# Fitting a nanobody to an ArsR/SmtB family transcription factor

A surface that mixes hydrocarbon with charge poses a double problem: a binder must cover the nonpolar side chains without depriving nearby charged groups of water or a partner. The site studied here, on an ArsR/SmtB family metalloregulator from the Agrobacterium tumefaciens complex, was such a surface, with leucines and a methionine among glutamates and arginines. All structures and changes in binding described below were computational predictions, not experimental observations.

Target sequence: MQSCKISNYDDAARFLFVLANSKRLTMLRLLLSTEIQVGELANMTDLSPSATSQHLALMRTSGLVKTRREAQTVYYSCDSVAIERFLEMLHKLPLSVEPDPEC

Starting nanobody sequence: QVQLQESGGGLVQAGGSLRLSCAASERTFYILATGWFRQGPGKEREFAAAIFEVIGKTYYADSVKGRFTISRDNDKNTVYLQMNSLKPDDTAVYYCAAAERLRYADYYRAEYYAYWGQGTQVTVSS

Co-folded model of the target and the binder:
């Protein structure tokens, strides 16, 4: 009868809230392709290790990234089909958001 | 499947310039990095330049640094290699390559690039 789950907008809004940051979108795109440790990801995104860790913590707590430990190193990755499809859709969209000139 | 097509090769005198193009089609979202590799007569294929598509970071072999510039066209899925101050030693077949999965530190390693163009000949005469 109910063939698929109808997503409630509370869950969707939480998902979008985490994604509403250009650095987090960039990190997720990179993490889809390979696992990366904090220092390397910080270098790739031009952020401090501290700021990078804060973004990663938010995404990890929200279930968007996962970790793997090897000795004293923690690697982050993303294997979310939802994230992959979302970013692929964004890649196809002609998005251009201009600042409101009346502000 | 990612498909790559190089163009822009040719004959040029030493000191001259050429611009190579690498047009990508199909599954371009999945391209993490695009690189240029070259193979001179009787030589092994070697890394020349790479760009990480999403972040725009670029990397160069020491032999071309300061003379070659890799860049991309935001709208057309095309990566360029601007080659200035060309030397006879730059004579080679130049290959465009793309990687979907590539560790940051491995940008120069051809074995991690899964897709390759057919190559374009660059000949620099003295």
């Amino acid at each position: 009868m109910q063939s698929c789950k109808i997503s409630n907008y509370d869950d969707a809004a939480r998902f979008l809230f985490v994604l509403a940051n250009s650095k987090r979108l960039t990190m997720l795109r990179l993490l889809l392709s390979t696992e990366i440790q904090v220092g390397e990801l910080a270098n790739m995104t031009d952020l401090s290790p501290s700021a990078t860790s804060q973004h990663l913590a938010l995404m990890r707590t929200s279930g968007l990234v996962k970790t793997r430990r090897e000795a004293q190193t923690v690697y982050y990755s993303c294997d979310s089909v939802a994230i992959e499809r979302f970013l692929e859709m964004l890649h196809k969209l002609p998005l251009s958001v201009e600042p409101d000139p009346e502000c | 499947q990612v498909q790559l097509q190089e163009s822009g090769g040719g004959l040029v005198q030493a000191g001259g310039s050429l611009r190579l193009s690498c047009a990508a089609s199909e599954r371009t979202f999945y391209i993490l990095a695009t690189g240029w590799f070259r193979q001179g007569p009787g030589k092994e294929r070697e890394f020349a330049a790479a760009i990480f598509e999403v972040i725009g970071k670029t990397y160069y072999a020491d032999s071309v640094k300061g003379r070659f510039t890799i860049s991309r066209d935001n709208d057309k899925n095309t990566v360029y290699l601007q080659m200035n101050s060309l030397k006879p030693d730059d004579t080679a077949v130049y290959y465009c390559a793309a990687a979907e999965r590539l560790r940051y530190a491995d940008y120069y390693r051809a074995e991690y690039y899964a897709y390759w163009g057919q190559g374009t000949q660059v000949t620099v005469s003295s």

Residues were numbered sequentially along each chain, without an antibody numbering scheme.

In the starting model, the binder's CDR1 placed Phe29 against target Arg29, Leu87, Glu88 and His91, while its Tyr30 hydrogen-bonded to target Glu84 and Glu88. In CDR2, Val54 and Ile55 covered target Thr26, Arg29, Leu30 and Met44, and Lys57 formed a salt bridge with target Asp46. From CDR3, Tyr104 met target Glu40, Asn43 and Met44.

## Y59K

Predicted affinity was higher with Y59K, which became the running best. Neither tyrosine nor lysine at this CDR2 position held a steady target contact, and binder Tyr104 lost its packing on target Glu40 and its hydrogen bond to Asn43. The contacts did not explain the gain.

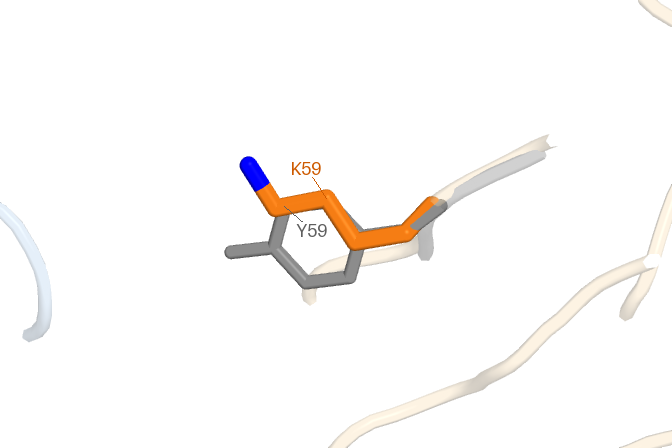
Close-up of Y59K, with the old side chain gray and the new one orange; target residues, blue in the close-ups, are too distant to appear here. Here and below, any dashes link polar atoms that lie close in one sampled model; the text counts only contacts that most of the models share.

## Y30R/V54L/I55T

This variant came out far behind the running best in the prediction. No reliable pose emerged. The swaps removed a tyrosine bonded to target Glu84 and Glu88 and altered both aliphatic CDR2 contacts, so blame could not be apportioned.

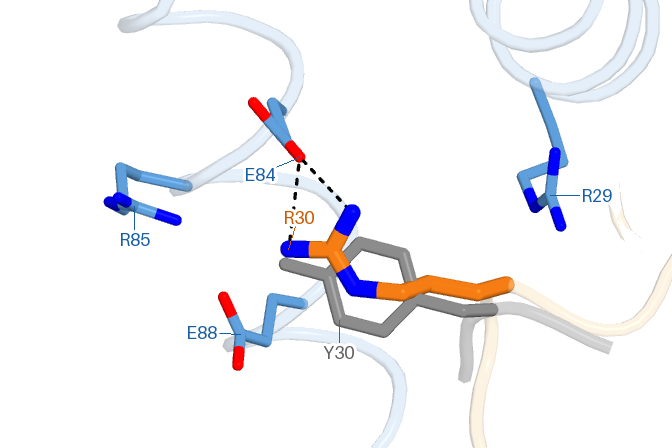
Y30R with target Arg29, Glu84, Arg85 and Glu88.

## Y30W/V54I/E100R

The modelled interface deteriorated sharply with Y30W/V54I/E100R. Binder Trp30 packed broadly and hydrogen-bonded to target Glu88, but lacked tyrosine's bond to Glu84. Ile54 kept target Arg29 and lost Thr26, while Arg100 in CDR3 only grazed target Ser33, as glutamate had. Binder Thr28 also lost its bond to target His91. A new salt bridge from binder Arg103 to target Glu35 apparently could not compensate.

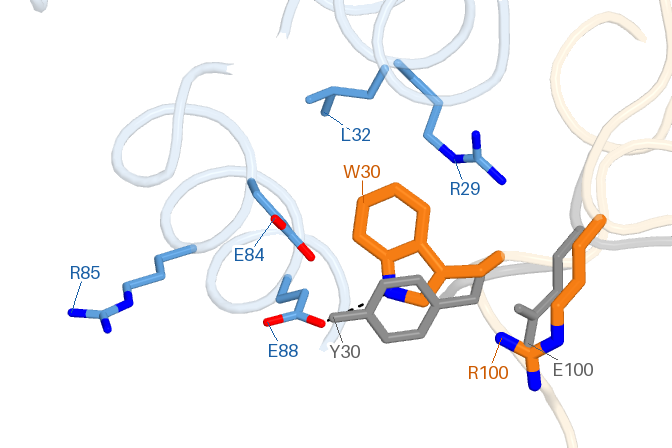
Y30W and E100R, with target Arg29, Leu32, Glu84, Arg85 and Glu88.

## Y30H/I31Y/Y104A

Y30H/I31Y/Y104A was expected to be a much weaker binder, and its placement was uncertain. Histidine may have been too short to reach the glutamates as binder Tyr30 had. The variant also enlarged Ile31, which had skimmed target Arg29, and removed the Tyr104 ring from target Met44.

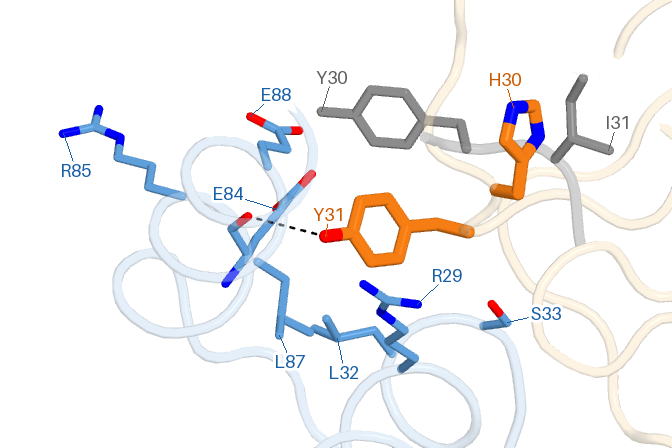
Y30H and I31Y, with target residues including Arg29, Ser33, Glu84 and Glu88.

## Y30K/I55F/L102Q

Predicted affinity fell steeply for Y30K/I55F/L102Q, which could not be docked with confidence. Lysine could in principle have paired with the target glutamates, but offered no ring for packing. Phenylalanine added bulk where binder Ile55 had met target Leu30 and Met44, whereas Leu102 had scarcely reached target Thr34.

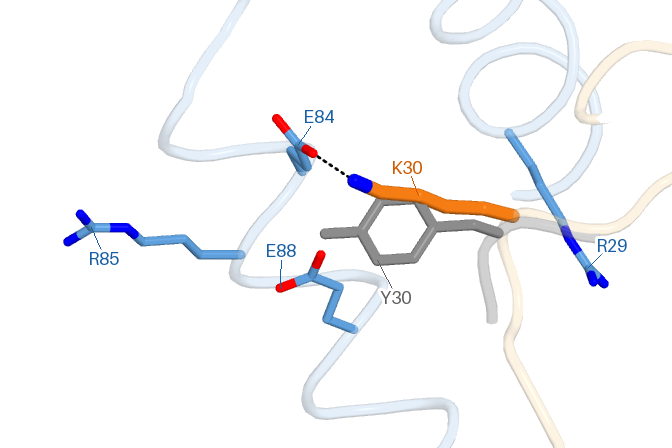
Y30K with target Arg29, Glu84, Arg85 and Glu88.

## F29R/Y30I/Y104R

The prediction put F29R/Y30I/Y104R far behind, without a dependable pose. Three aromatic side chains had been removed together. Arginine at binder position 29 would have brought a like charge toward target Arg29, isoleucine could not supply Tyr30's side-chain hydrogen bonds, and a charged residue replaced the ring on target Met44.

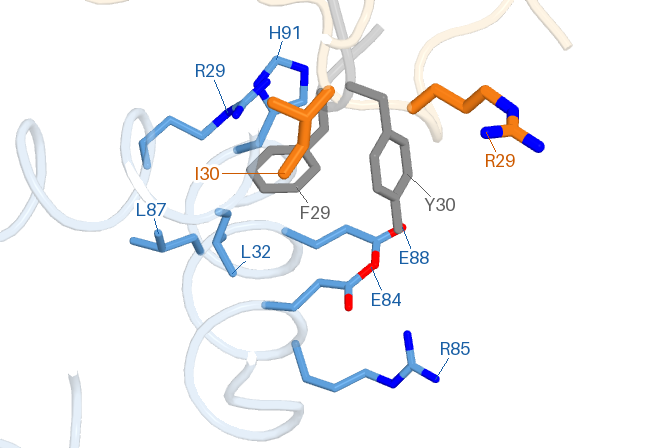
F29R and Y30I laid onto the earlier pose, with target residues including Arg29, Leu87, Glu88 and His91.

## Y30V/L32E/V54Y

A much weaker binder was expected from Y30V/L32E/V54Y. Its orientation remained unresolved. Valine offered the target glutamates no side-chain donor, a charge replaced the binder leucine resting on target Ser33, and tyrosine may have crowded target Thr26 and Arg29.

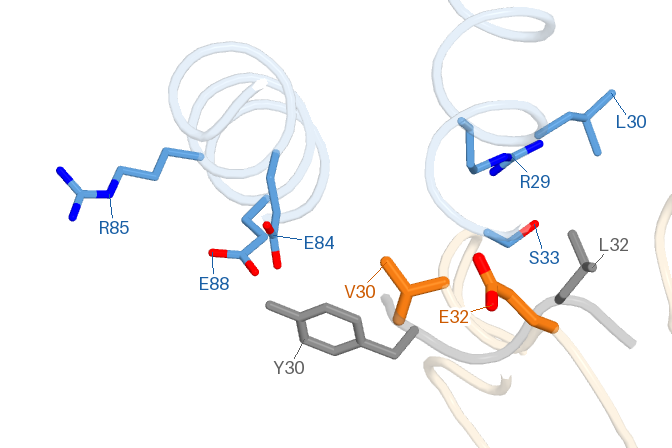
Y30V and L32E, with target residues including Arg29, Ser33, Glu84 and Glu88.

## F29R/V54N/R101N

With F29R/V54N/R101N, predicted affinity was far lower. No convincing complex formed. Polar side chains replaced the binder's Phe29 and Val54, both of which had packed on target Arg29. Asparagine also shortened CDR3 residue 101, whose arginine had bonded to the backbone of target Ser33.

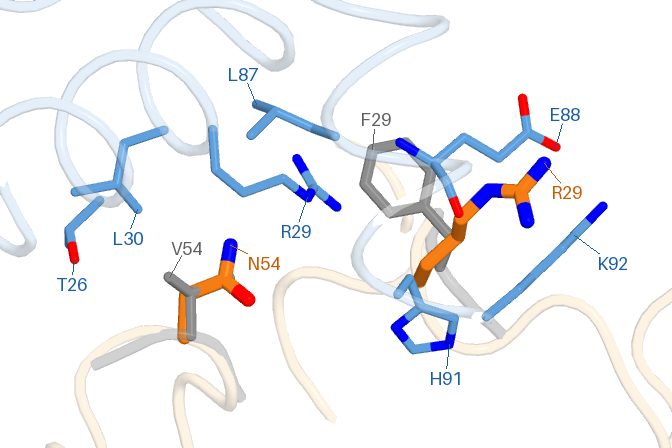
F29R and V54N laid onto the earlier pose, with target residues including Thr26, Arg29, Leu87 and His91.

## F29W

On its own, F29W made the modelled interface deteriorate greatly. The larger ring kept target Arg29, Glu88 and His91 but exchanged Leu87 for Glu84, and the backbone bond to His91 disappeared. Binder Tyr30 lost its bonds to both glutamates, and Thr28 its bond to target His91. In this setting the indole seemed to disrupt its neighbours, outweighing new CDR3 contacts with target Ser33 and Glu40.

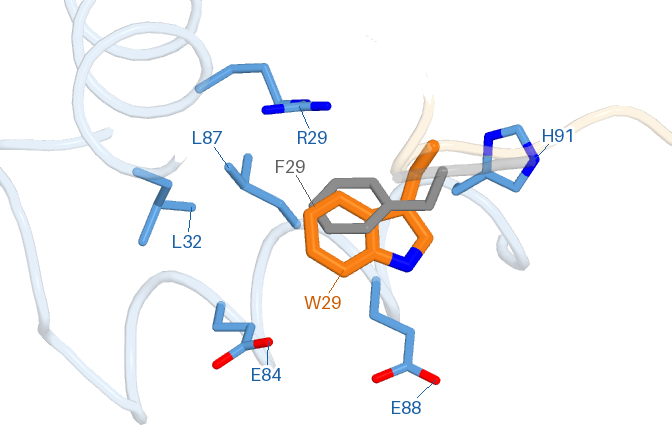
F29W with target Arg29, Leu32, Glu84, Leu87, Glu88 and His91.

## F29N/K57M/A105K

F29N/K57M/A105K finished far behind in the prediction and lacked a credible pose. Asparagine could hardly cover the surface that binder Phe29 had occupied, and methionine could not retain Lys57's salt bridge to target Asp46. Any attraction between the new Lys105 and target Glu40, which alanine had only brushed, was apparently insufficient.

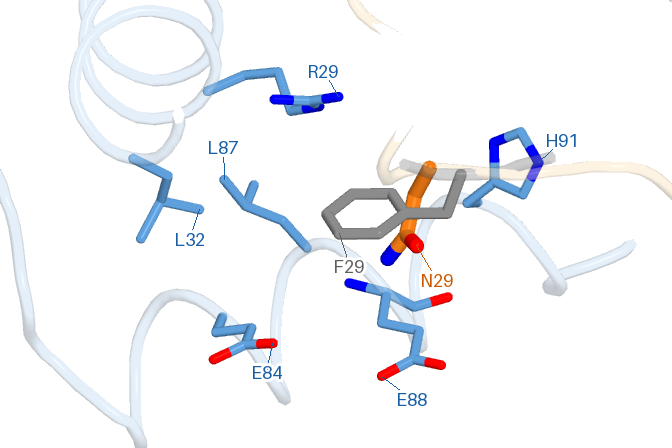
F29N laid onto the earlier pose, with target residues including Arg29, Leu87, Glu88 and His91.

## V54P/Y108S/E111D

Predicted affinity was much lower for V54P/Y108S/E111D, with no trustworthy placement. Of the replaced binder residues, only Val54 had steadily touched the target, at Thr26 and Arg29. Proline may have distorted CDR2, although the other swaps could have altered CDR3's shape.

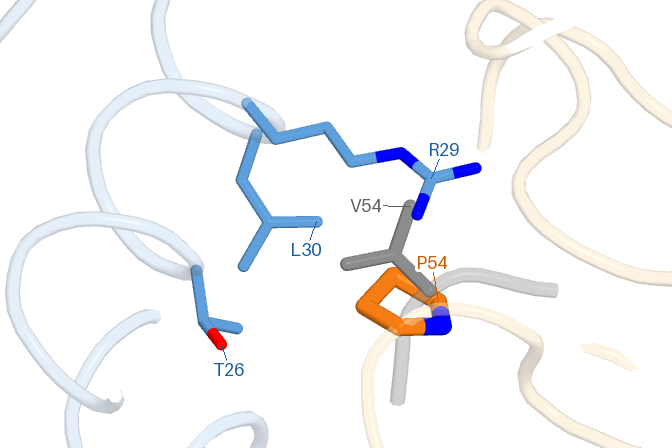
V54P with target Thr26, Arg29 and Leu30.

## Y30R

Y30R alone was expected to be a weaker binder than the running best, still Y59K. Arginine preserved the backbone bond to target Arg29 and formed a salt bridge with Glu84, but gave up tyrosine's packing and its bond to Glu88. Binder Thr28 also released target His91. In this pose, the ion pair appeared not to repay those losses.

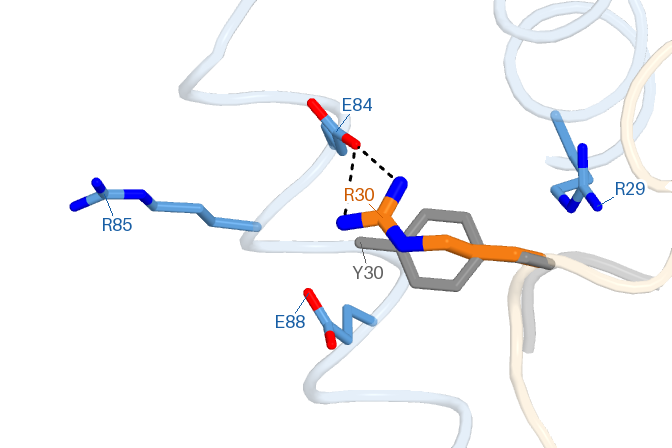
Y30R with target Arg29, Glu84, Arg85 and Glu88.

## I31P/L32V/V54I

The modelled interface deteriorated severely under I31P/L32V/V54I, leaving the pose in doubt. Proline removed a backbone amide hydrogen and constrained CDR1 beside target Arg29. The other swaps shortened the side chain on target Ser33 and enlarged the one on Thr26 and Arg29.

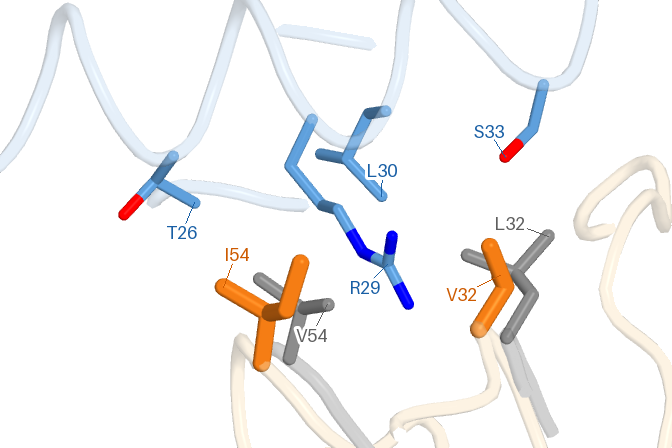
V54I and L32V, with target Thr26, Arg29, Leu30 and Ser33.

## F29W/Y104A/A105F

F29W/Y104A/A105F came out ahead in the prediction and became the running best. The pose shifted as CDR3's aromatic ring moved one position along. Binder Phe105 packed on target Ile36, Glu40 and Met44, and its backbone bonded to Thr34 and Glu35, while Ala104 left Met44 for Tyr75. In CDR2, Phe52 gained target Met44, Ile55 gained Thr26, and Lys59 bonded to Asn43.

Binder Trp29 lay on target Glu84, Glu88 and His91, while Tyr30 lost its bonds to Arg29 and Glu84, and Thr28 its bond to His91. Because F29W alone had lowered predicted affinity, the CDR3 pair probably drove the gain or made the tryptophan tolerable. Their separate contributions were not isolated.

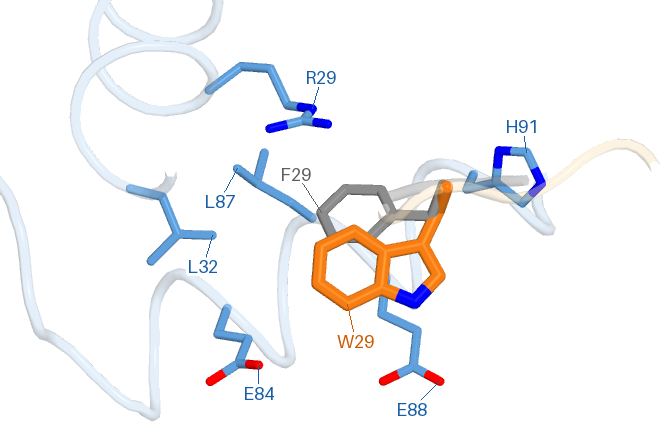
F29W with target Arg29, Leu32, Glu84, Leu87, Glu88 and His91.

## T28H/R103K/A104R

Predicted affinity was essentially unchanged by T28H/R103K/A104R, and the swaps were not retained. Binder Arg104 kept target Tyr75 and formed a salt bridge with Glu70, but approached the like charge of Arg68, so attraction and repulsion may have cancelled. His28 lost threonine's marginal contact with target His91, and Lys103 stayed as peripheral to target Thr34 as arginine had been.

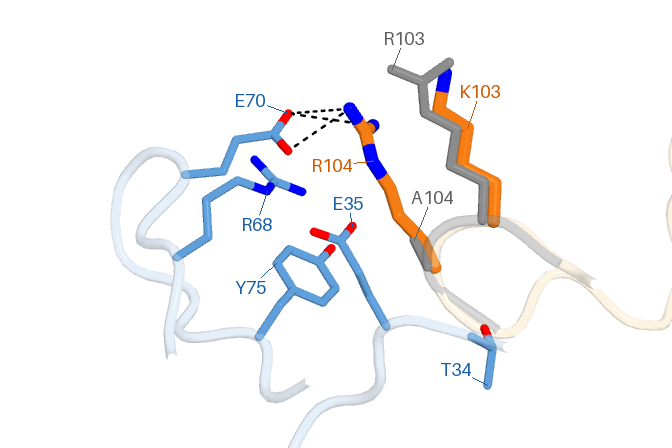
A104R and R103K, with target Thr34, Glu35, Arg68, Glu70 and Tyr75.

## W29R/R101W/F105S

This combination was expected to be a far weaker binder, and no pose was well supported. It removed the CDR1 ring on target Glu88 and His91 and the CDR3 ring on Ile36 and Met44. Tryptophan also replaced binder Arg101, which now bonded to the backbone of target Leu32.

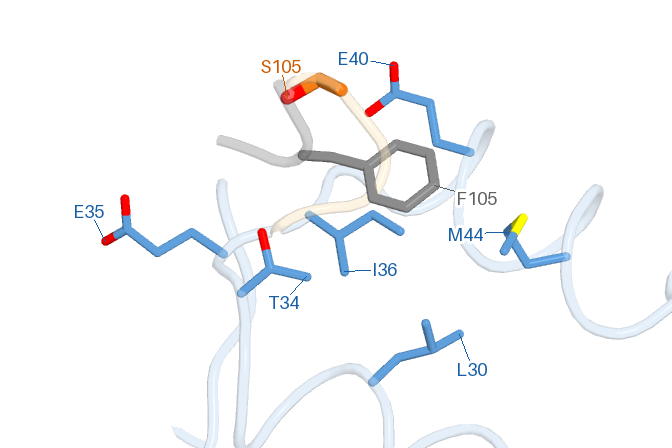
F105S laid onto the earlier pose, with target residues including Ile36, Glu40 and Met44.

## R27S/I31Y/R101Q

The prediction left R27S/I31Y/R101Q far behind, with an indeterminate pose. Both binder arginines had made contacts, Arg27 with target His91 and Arg101 with Leu32 and Ser33, and shorter replacements may not have reached. Tyrosine added bulk where the backbone of binder Ile31 had bonded to target Arg29.

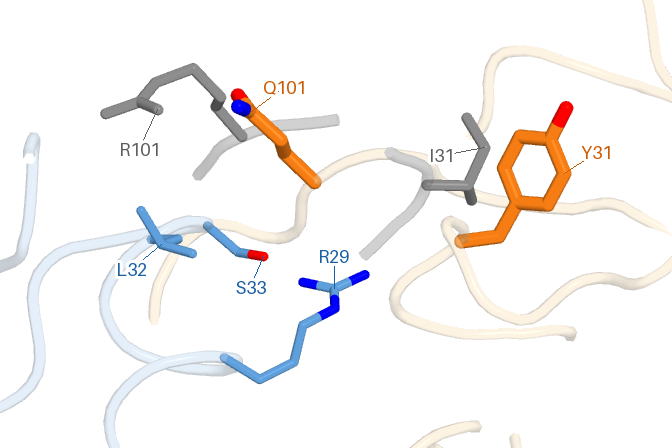
R101Q and I31Y, with target Arg29, Leu32 and Ser33.

## Y30R/I55T/A104V

The modelled interface improved with Y30R/I55T/A104V, making it the running best. Binder Tyr30 had been left only grazing target Arg29; arginine restored the backbone bond there and formed salt bridges with Glu84 and Glu88. Thr55 lightly touched target Thr26, Leu30 and Met44, where isoleucine had packed on the first two, and Val104 kept Tyr75. Binder Trp29 gained target Arg29 and Leu87, and Val54 regained Arg29.

No swap could be credited alone. Still, the contrast with the earlier Y30R suggested that arginine was more useful once it reached both glutamates and no longer displaced a well-engaged tyrosine.

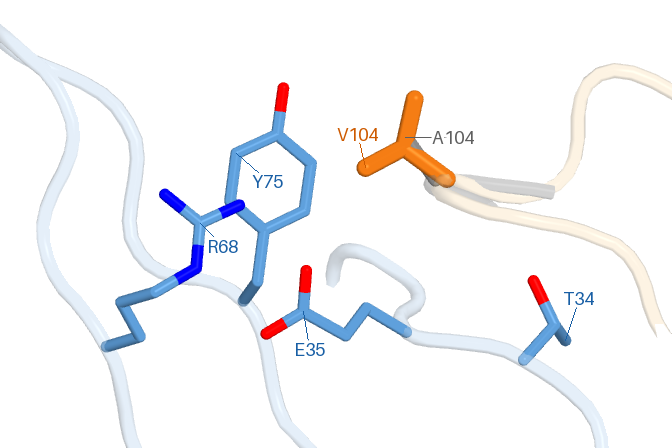
A104V with target Thr34, Glu35, Arg68 and Tyr75.

## V104I

V104I came out about level in the prediction, so valine was kept. Both side chains packed on target Tyr75, and the extra carbon found no new partner.

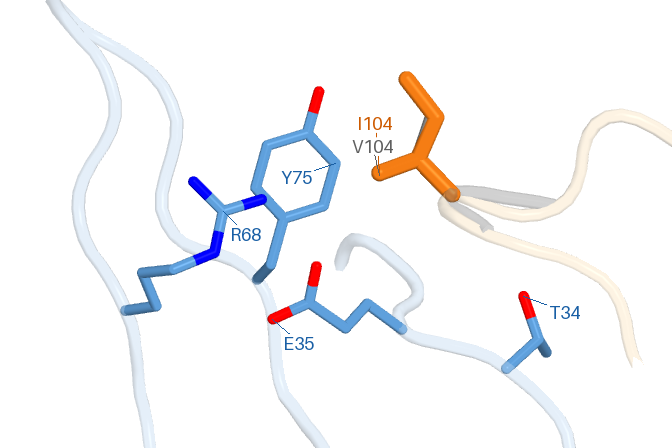
V104I with target Thr34, Glu35, Arg68 and Tyr75.

## F29W/Y30R/I55T/Y59K/Y104V/A105F

The best design overall carried these six swaps. Its predicted affinity was far higher than that of the starting nanobody, and its interface was modelled with confidence.

Final nanobody sequence: QVQLQESGGGLVQAGGSLRLSCAASERTWRILATGWFRQGPGKEREFAAAIFEVTGKTKYADSVKGRFTISRDNDKNTVYLQMNSLKPDDTAVYYCAAAERLRVFDYYRAEYYAYWGQGTQVTVSS

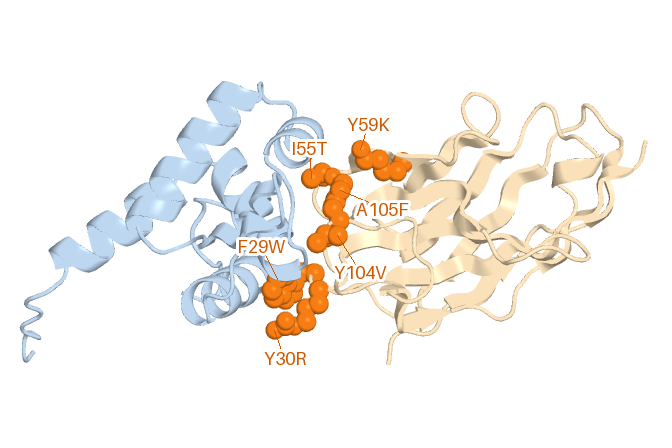
The final complex, with the target pale blue, the binder pale orange and side chains that differ from the start as orange spheres.

## What the target wanted from a binder

In CDR1, the predictions favored an aromatic residue at position 29, against target Arg29, Leu87, Glu88 and His91, and a hydrogen-bond donor at position 30 able to reach both target Glu84 and Glu88. Phenylalanine with tyrosine served the original pose, and tryptophan with arginine the shifted one.

In CDR2, they favored compact Val54 against target Thr26, Arg29 and Leu30, with Phe52 on target Met44. Lysines complemented the nearby acids, Lys57 pairing with target Asp46 and Lys59 eventually with Glu40.

In CDR3, the favored arrangement ran backbone hydrogen bonds along target Ser33, Thr34 and Glu35, with binder Arg101 bonded to the backbone of target Leu32. Phe105 supplied a ring over target Ile36, Glu40 and Met44, and a modest aliphatic residue at position 104 sufficed against target Tyr75.

The predictions argued against polar replacements at binder position 29, short side chains at 30, proline or tyrosine at 31, and replacing Val54, Arg101 or Phe105. These cautions came from combined swaps and could not be pinned on single residues. The single swaps at positions 29 and 30 added a further one: a side chain disfavored in one pose could belong to a better predicted interface in another.